A tryptophan on a loop near the N-terminus marks one edge of the site on this target, an esterase from Actinomycetota. Beside it lie a short strand and a helix that runs into another loop. The binder is a helical miniprotein of 80 residues. All structures and outcomes here are model predictions, untested by experiment.

Target sequence: MTTWMPNGVGGFDDEIGLTYLDVTPDGAKAQLTIDARHLQPHGIVHGGVYCAIVESVASMSAAAWLQTKGAGSNVVGVNNNTDFLRAITAGMVTAVSTPIHRGRRQQIWLIEITDTNDKLVARGQVRLQNLPTEA

Starting binder: SERERLVRRLERLARAVVREQRLRRHASADLRRRFAQLRFLVFVALRLAKSVDPDDPEAIEILERSAAEYERELERLKRQ

Here is the predicted structure of the unmutated complex.
């Protein structure tokens, strides 16, 4: 039986329901449908959910860029600064990344999260450390 | 096409990595981490393969080398 999830990276991303629509060396697009798992006690989306989306999309984008340079390269996030700009309670959010800096040792990516009306809900910037290939 | 074959190869690899990861959910922290890292890299490669220009042989070749490397890593991890 091969019912395992082919579209997921596993771990926390799967637990929150984050899925990717597109991944290129120059940016990624992901979506997440809000449900009860994502709400803080008063019924709006927990800011930590946006931080997780921002972190995941930045890591995916940075890894995709590095894989155009060679196999086995990965990244680790070293700073995540995310602003929460609009309270929402339901619906689907879309995250889109753009590169700010893609250097030899570090990358910086901007992630914008919008609701179904293209209104900005959260915006984050992540700095990532490029890792050497496994030795 | 070469791109289509690459995508199918990476899809098979992704399923295999997920399957082997699940069989080892109680393994050492280090082994679990290595499977998770491989799963992530294969997923990135698969998504890139779906987005690459099918008429760009250099991009396809880079991803083919990645697929081969990840296949070797999977076999190495399976022996632990």
């Amino acid at each position: 039986m091969t019912t395992w999830m082919p579209n997921g990276v596993g771990g926390f991303d799967d637990e929150i329901g984050l899925t990717y629509l597109d991944v290129t060396p120059d940016g990624a697009k992901a979506q997440l449908t809000i449900d009860a798992r994502h709400l803080q006690p008063h019924g709006i989306v927990h800011g930590g959910v946006y931080c997780a989306i921002v972190e995941s999309v930045a890591s995916m984008s940075a890894a995709a860029w590095l894989q155009t340079k060679g196999a086995g390269s990965n990244v680790v996030g070293v700073n995540n600064n995310t602003d929460f700009l609009r309270a929402i309670t339901a619906g689907m959010v879309t995250a889109v990344s753009t590169p700010i800096h893609r250097g030899r040792r570090q990358q910086i990516w901007l992630i914008e999260i919008t609701d179904t009306n293209d209104k900005l809900v959260a915006r984050g910037q992540v700095r990532l450390q490029n890792l050497p290939t496994e030795a | 096409s070469e791109r289509e074959r690459l995508v199918r190869r990476l899809e098979r690899l992704a399923r295999a990595v997920v399957r082997e990861q699940r069989l080892r959910r109680h393994a050492s922290a280090d082994l679990r981490r290595r499977f998770a890292q491989l799963r992530f890299l294969v997923f990135v490669a698969l998504r890139l393969a779906k987005s690459v220009d099918p008429d760009d042989p250099e991009a396809i070749e880079i991803l083919e080398r990645s697929a081969a490397e990840y296949e070797r890593e999977l076999e190495r991890l399976k022996r632990q």

The binder's second helix makes most of the starting interface, laying Phe40, Phe43, Val44 and Leu48 across a largely nonpolar surface that includes target Val9, Met60, Ala63 and Ala64. The first helix approaches target Trp4, and the third reaches target Gln67 and the loop beyond. Each trial mutates the template, the best design up to that point, and is compared with it.

## Trial 1: R19E

R19E has a neutral predicted effect, and the template stays. Neither arginine nor glutamate at this first-helix position keeps in touch with the target, which probably explains why reversing the charge matters so little.

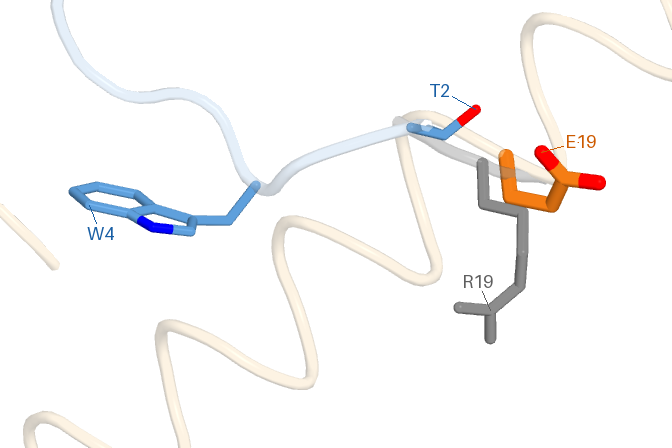
R19E near target Thr2 and Trp4, with the old side chain in gray, the new one in orange and target residues in blue. Each close-up shows one of several predicted models, with close polar atoms joined by dashes; the text goes by what most predictions agree on, which may be fewer bonds.

## Trial 2: V18I/F43L

With V18I/F43L, the modelled interface deteriorates. Ile18 meets target Trp4 as valine did. Leu43 reaches only target Pro6, whereas phenylalanine spanned Asn7, Gly8, Val9, Tyr20 and Met60. Binder Arg39 also loses target Val9. Removing the ring is the likelier cause, though the mutations are not tested separately.

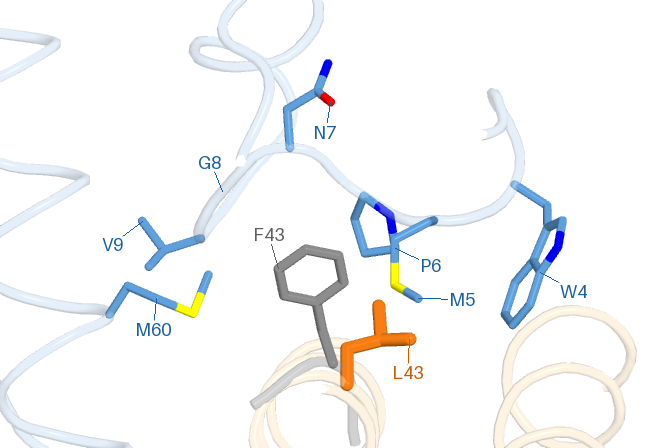
F43L among target Trp4, Pro6, Asn7, Gly8, Val9 and Met60.

## Trial 3: L48F

The predicted effect of L48F is strongly negative. Leucine on the second helix fits between target Thr24, Pro25 and Ala64, but with phenylalanine the binder cannot be placed reliably. The space may be too tight for a rigid ring.

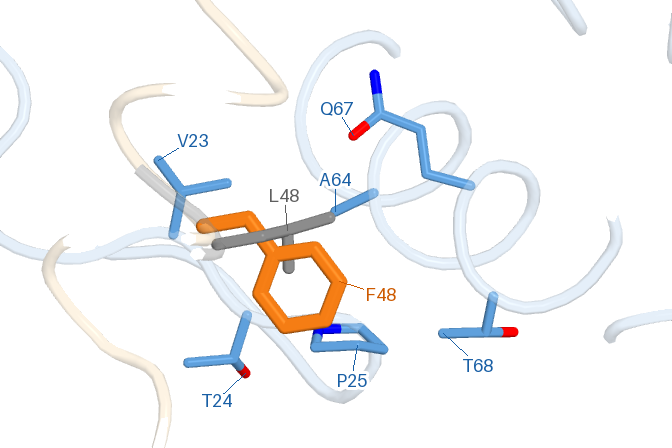
L48F beside target Thr24, Pro25 and Ala64.

## Trial 4: A45N

A45N makes the modelled interface deteriorate. Alanine only grazes target Gln67, while asparagine hydrogen-bonds to it, as binder Ser66 now does. However, Gln67 loses its bond to the backbone of binder Leu41 and its contact with Val44. The new bonds seem to displace a better arrangement.

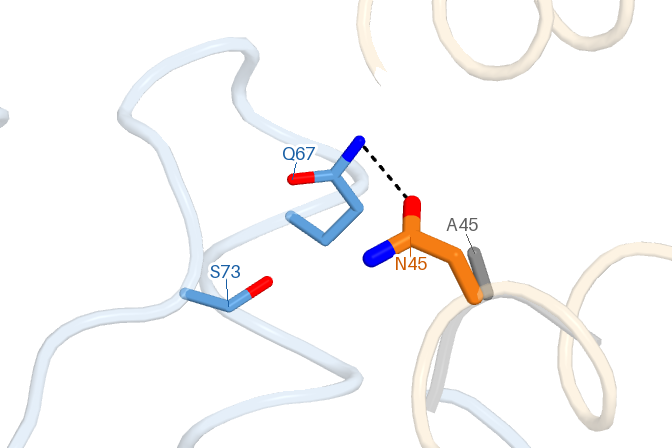
A45N next to target Gln67 and Ser73.

## Trial 5: R19K

R19K leaves the modelled interface essentially unchanged and is not kept. Lysine preserves the positive charge and, like arginine and glutamate, finds no lasting partner on the target.

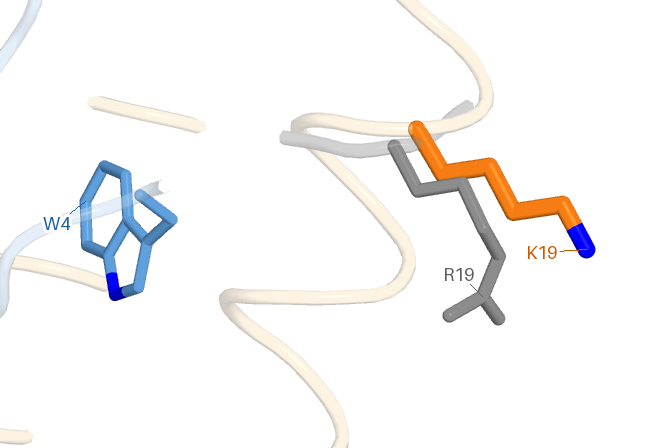
R19K with target Trp4.

## Trial 6: S66W

For S66W, the predicted effect is sharply negative. The small serine on the third helix rests against target Ala71, and with tryptophan no dependable binding arrangement emerges. A broad, rigid indole may not fit beside this loop.

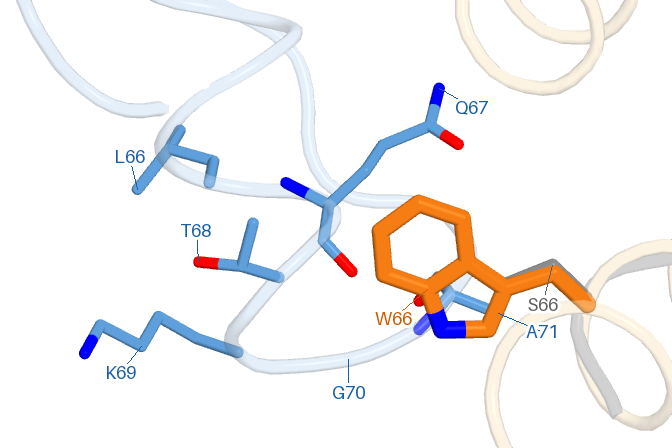
S66W laid onto the template's pose, near target Leu66, Gln67, Gly70 and Ala71.

## Trial 7: Y70S

The modelled interface deteriorates with Y70S. Tyrosine on the third helix hydrogen-bonds to target Gln67 and the Gly72 backbone. Serine also has a hydroxyl but is apparently too short to reach them. Some contacts form elsewhere, while binder Arg39 loses its salt bridge to target Asp14.

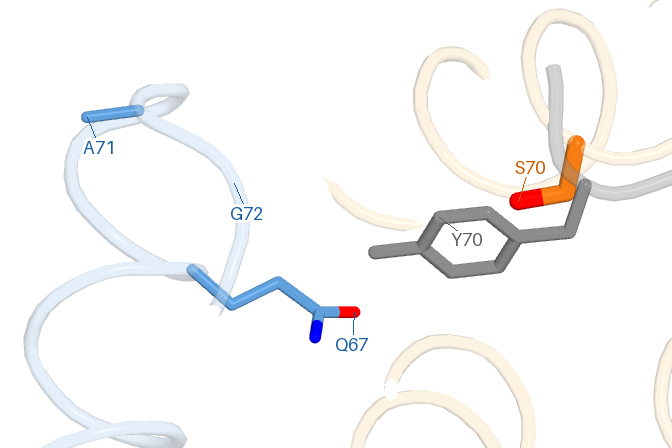
Y70S with target Gln67, Ala71 and Gly72.

## Trial 8: R39Q

R39Q has a large negative predicted effect. Arginine on the second helix lies against target Val9, hydrogen-bonds to its backbone and forms a salt bridge with Asp14. Glutamine is shorter and uncharged, which may be why the model can no longer settle the binder on the target.

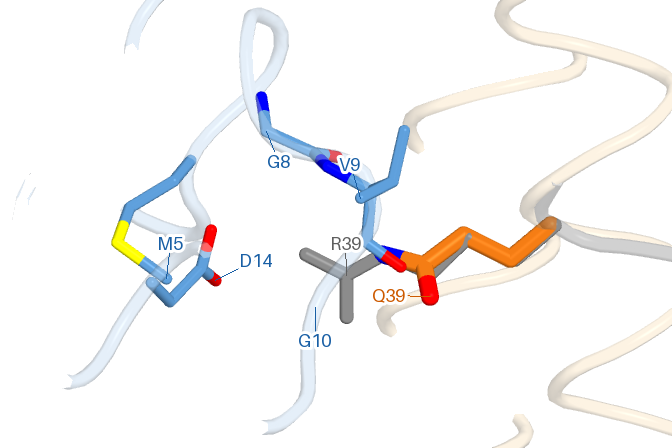
R39Q laid onto the template's pose, near target Val9, Gly10 and Asp14.

## Trial 9: I62T

The predicted effect of I62T is neutral, so isoleucine remains. From the third helix it only brushes target Gln67 and Thr68, while threonine sits against Thr68. This peripheral contact seems to add little.

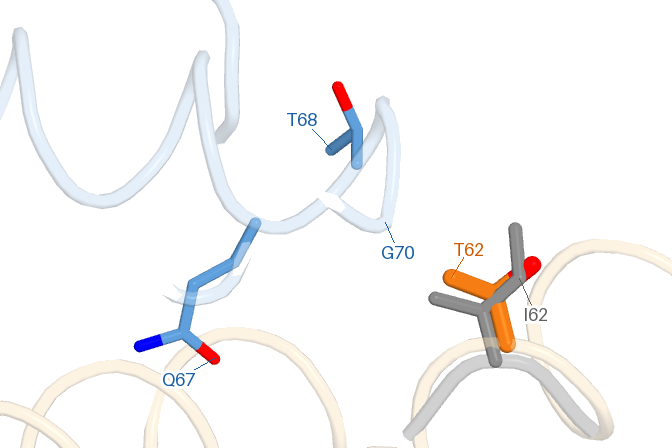
I62T beside target Gln67 and Thr68.

## Trial 10: F40R

With F40R, the modelled interface deteriorates severely. Phenylalanine nestles among target Val9, Ser59, Met60, Ala63 and Asn74, whereas the arginine variant has no trustworthy placement. Burying a charge in this mostly nonpolar hollow is probably costly.

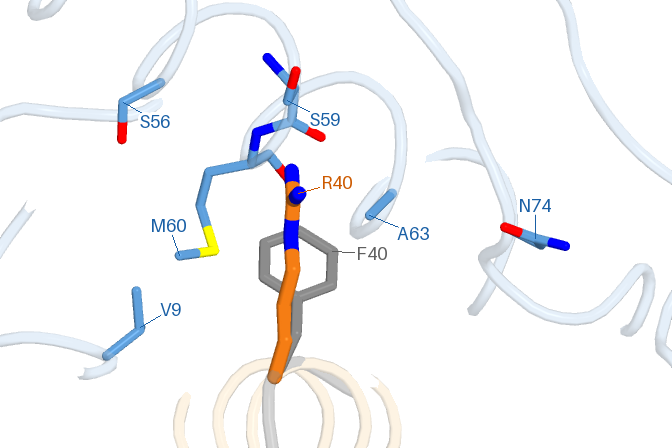
F40R among target Val9, Ser59, Met60, Ala63 and Asn74.

## Trial 11: A14Q

With A14Q, the modelled interface improves, and this design becomes the template. Alanine on the first helix makes no sustained contact, but the longer glutamine reaches target Asn7 and hydrogen-bonds to its backbone. That attachment appears to outweigh the lost contact between binder Val18 and target Trp4.

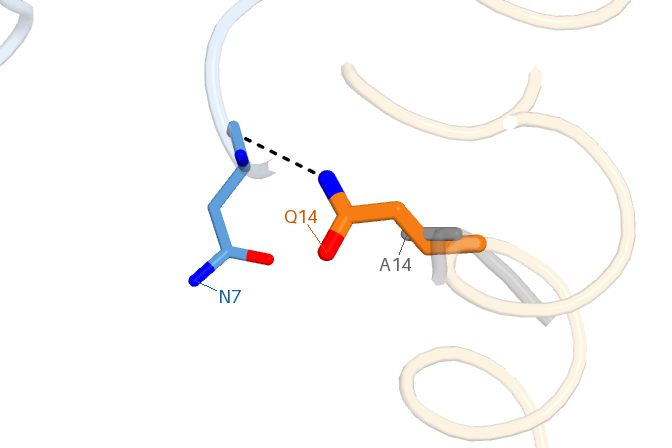
A14Q next to target Asn7.

## Trial 12: L63R

L63R has a strongly negative predicted effect. Leucine on the third helix hardly meets target Gln67, yet with arginine the binder's position becomes uncertain. The target contacts do not explain this, although leucine might support the binder's own fold.

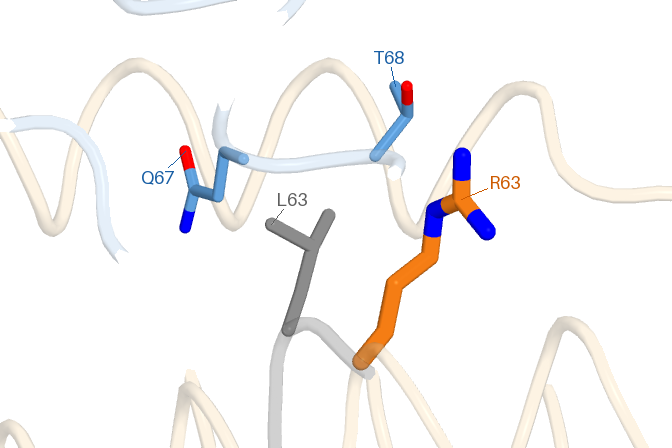
L63R near target Gln67 and Thr68.

## Trial 13: R47M

The predicted effect of R47M is positive, and it joins A14Q in the template. By now, arginine at this second-helix position contacts only target Val23. Methionine lies along Tyr20, Asp22 and Val23, suggesting that a flexible, nonpolar chain covers this strand better, even with an aspartate nearby.

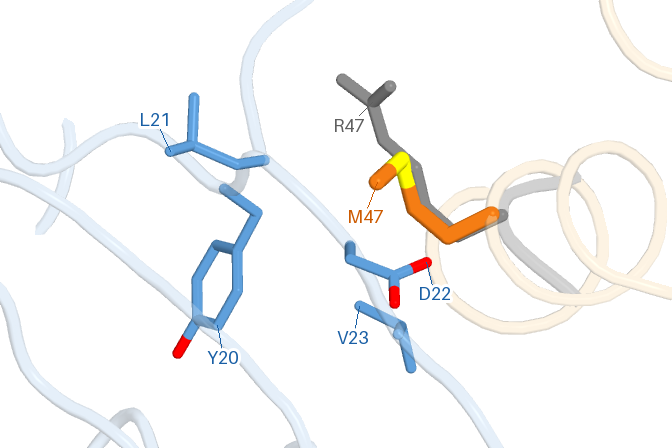
R47M along target Tyr20, Leu21, Asp22 and Val23.

## Trial 14: Q14E

Q14E causes the modelled interface to deteriorate sharply. Glutamate still touches target Asn7 but loses the bond to its backbone, and new contacts from binder Leu46 and Lys50 to target Trp4 do not compensate. Unlike an amide, a carboxylate cannot donate a hydrogen bond, and its charge may be unwelcome beside backbone carbonyls.

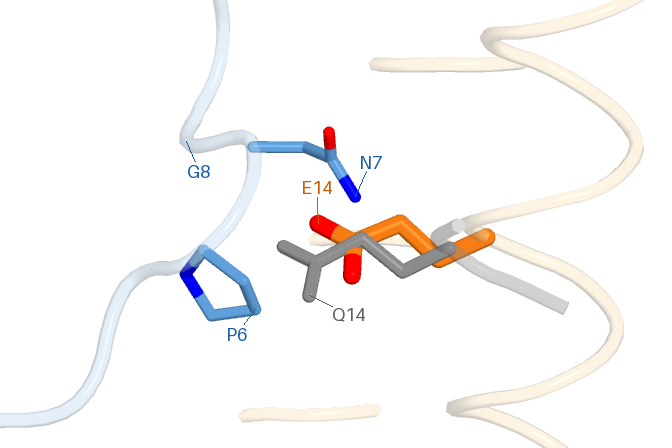
Q14E beside target Pro6, Asn7 and Gly8.

## Trial 15: R22E

R22E is neutral in its predicted effect and is not carried forward. Arginine on the first helix leans on target Trp4, while glutamate does not. Binder Gln14 also loses its bond to target Asn7, so that bond alone probably cannot explain the large drop with Q14E.

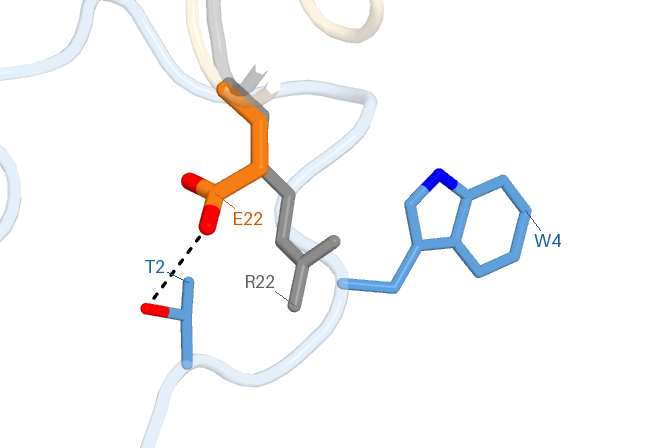
R22E near target Thr2 and Trp4.

## Trial 16: F43W

The modelled interface deteriorates greatly with F43W. Phenylalanine fits against target Gly8, Val9, Tyr20 and Met60, but tryptophan yields no convincing complex. Together with the leucine variant, this suggests a pocket sized for a single ring.

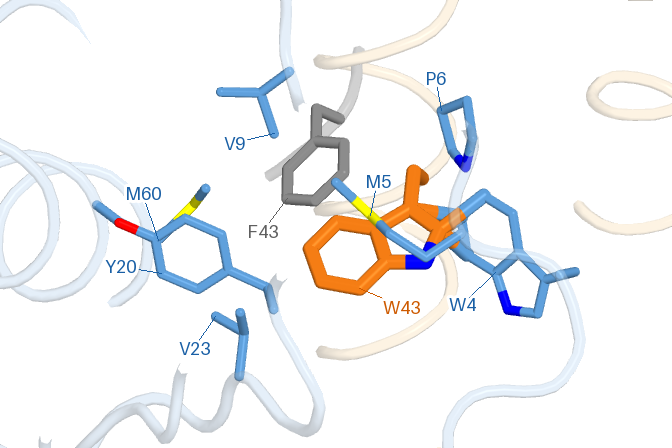
F43W among target Pro6, Val9, Tyr20, Val23 and Met60.

## Trial 17: L41I/L48Y

For L41I/L48Y, the predicted effect is heavily negative. In the template, the Leu41 backbone bonds to target Gln67, and Leu48 sits among Thr24, Pro25, Ala64 and Thr68. The variant cannot be positioned with confidence. The earlier L48F result points toward the tyrosine ring, but isoleucine may contribute.

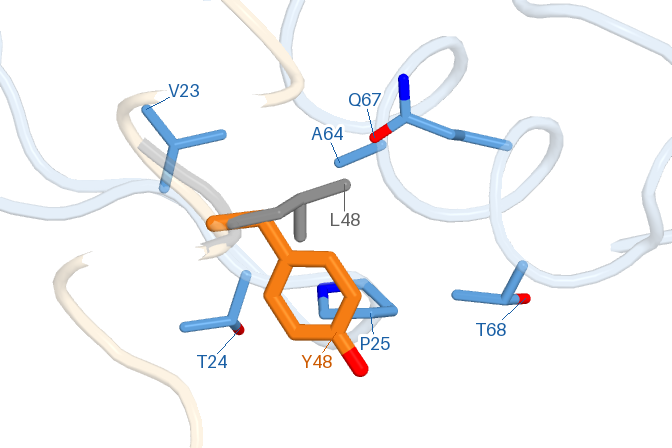
L48Y beside target Thr24, Pro25, Ala64 and Thr68.

## Trial 18: L41N/S66R

With L41N/S66R, the modelled interface improves, and both mutations enter the template. Asn41 keeps the backbone bond to target Gln67 and adds a hydrogen bond to Asn74. Where serine only skimmed Gln67, Arg66 lies against it and bonds to the backbone of target Leu66 and Gln67. Unlike tryptophan, arginine can bend, which may help it reach the carbonyls at the helix end. Binder Gln37 and Ala45 also gain contacts, and neither mutation can be credited alone.

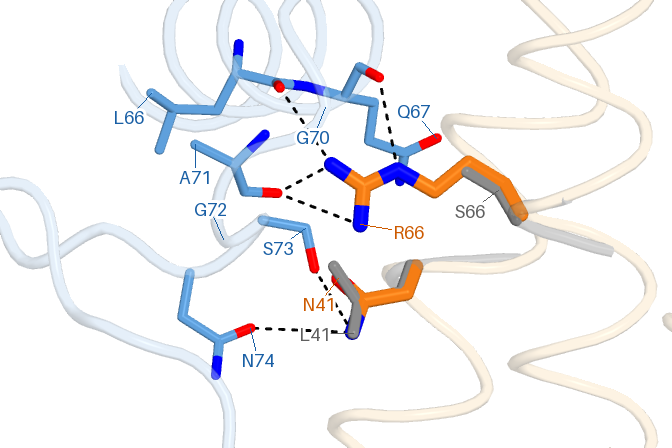
S66R and L41N with target Leu66, Gln67, Ser73 and Asn74.

## The resulting design

The best design overall carries A14Q/L41N/R47M/S66R. Its modelled interface is greatly improved over the start and is predicted with confidence. In this complex, binder Gln14 bonds to the backbone of target Pro6 rather than Asn7.

Final binder: SERERLVRRLERLQRAVVREQRLRRHASADLRRRFAQLRFNVFVALMLAKSVDPDDPEAIEILERRAAEYERELERLKRQ

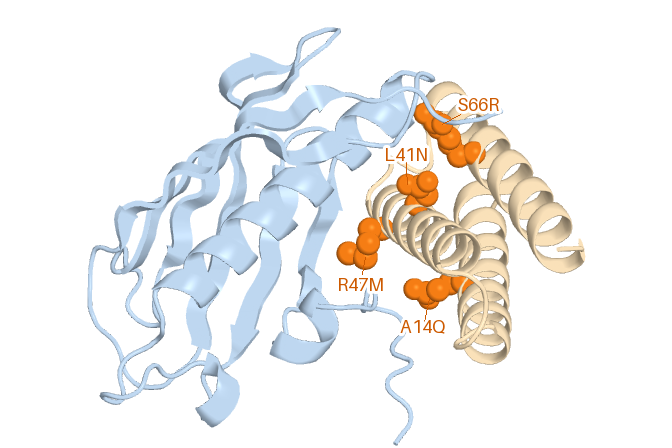
The whole final complex, with the target in pale blue, the binder in pale orange and side chains that differ from the start as orange spheres.

## What this target wants

The predictions favor a nonpolar second-helix face fitted closely to the target. That means phenylalanine at binder positions 40 and 43 around target Val9 and Met60, Val44 over target Ala63 and Ala64, methionine at 47 along the strand, and leucine at 48 beside target Pro25.

Around this core, they favor polar side chains that can reach their partners. Binder Arg39 pairs with target Asp14, Gln14 meets the N-terminal loop's backbone, and Tyr70 bonds to target Gln67. Asn41 and Arg66, supported only as a pair, engage target Asn74 and the end of the target helix. Binder positions 19, 22 and 62 tolerate the substitutions tried.

The predictions argue against tryptophan at binder positions 43 or 66, a ring at 48, arginine at 40 or 63, and glutamate at 14. They also disfavor the shorter replacements tried at 39 and 70, and asparagine at 45, where a new hydrogen bond comes at the expense of existing contacts with target Gln67.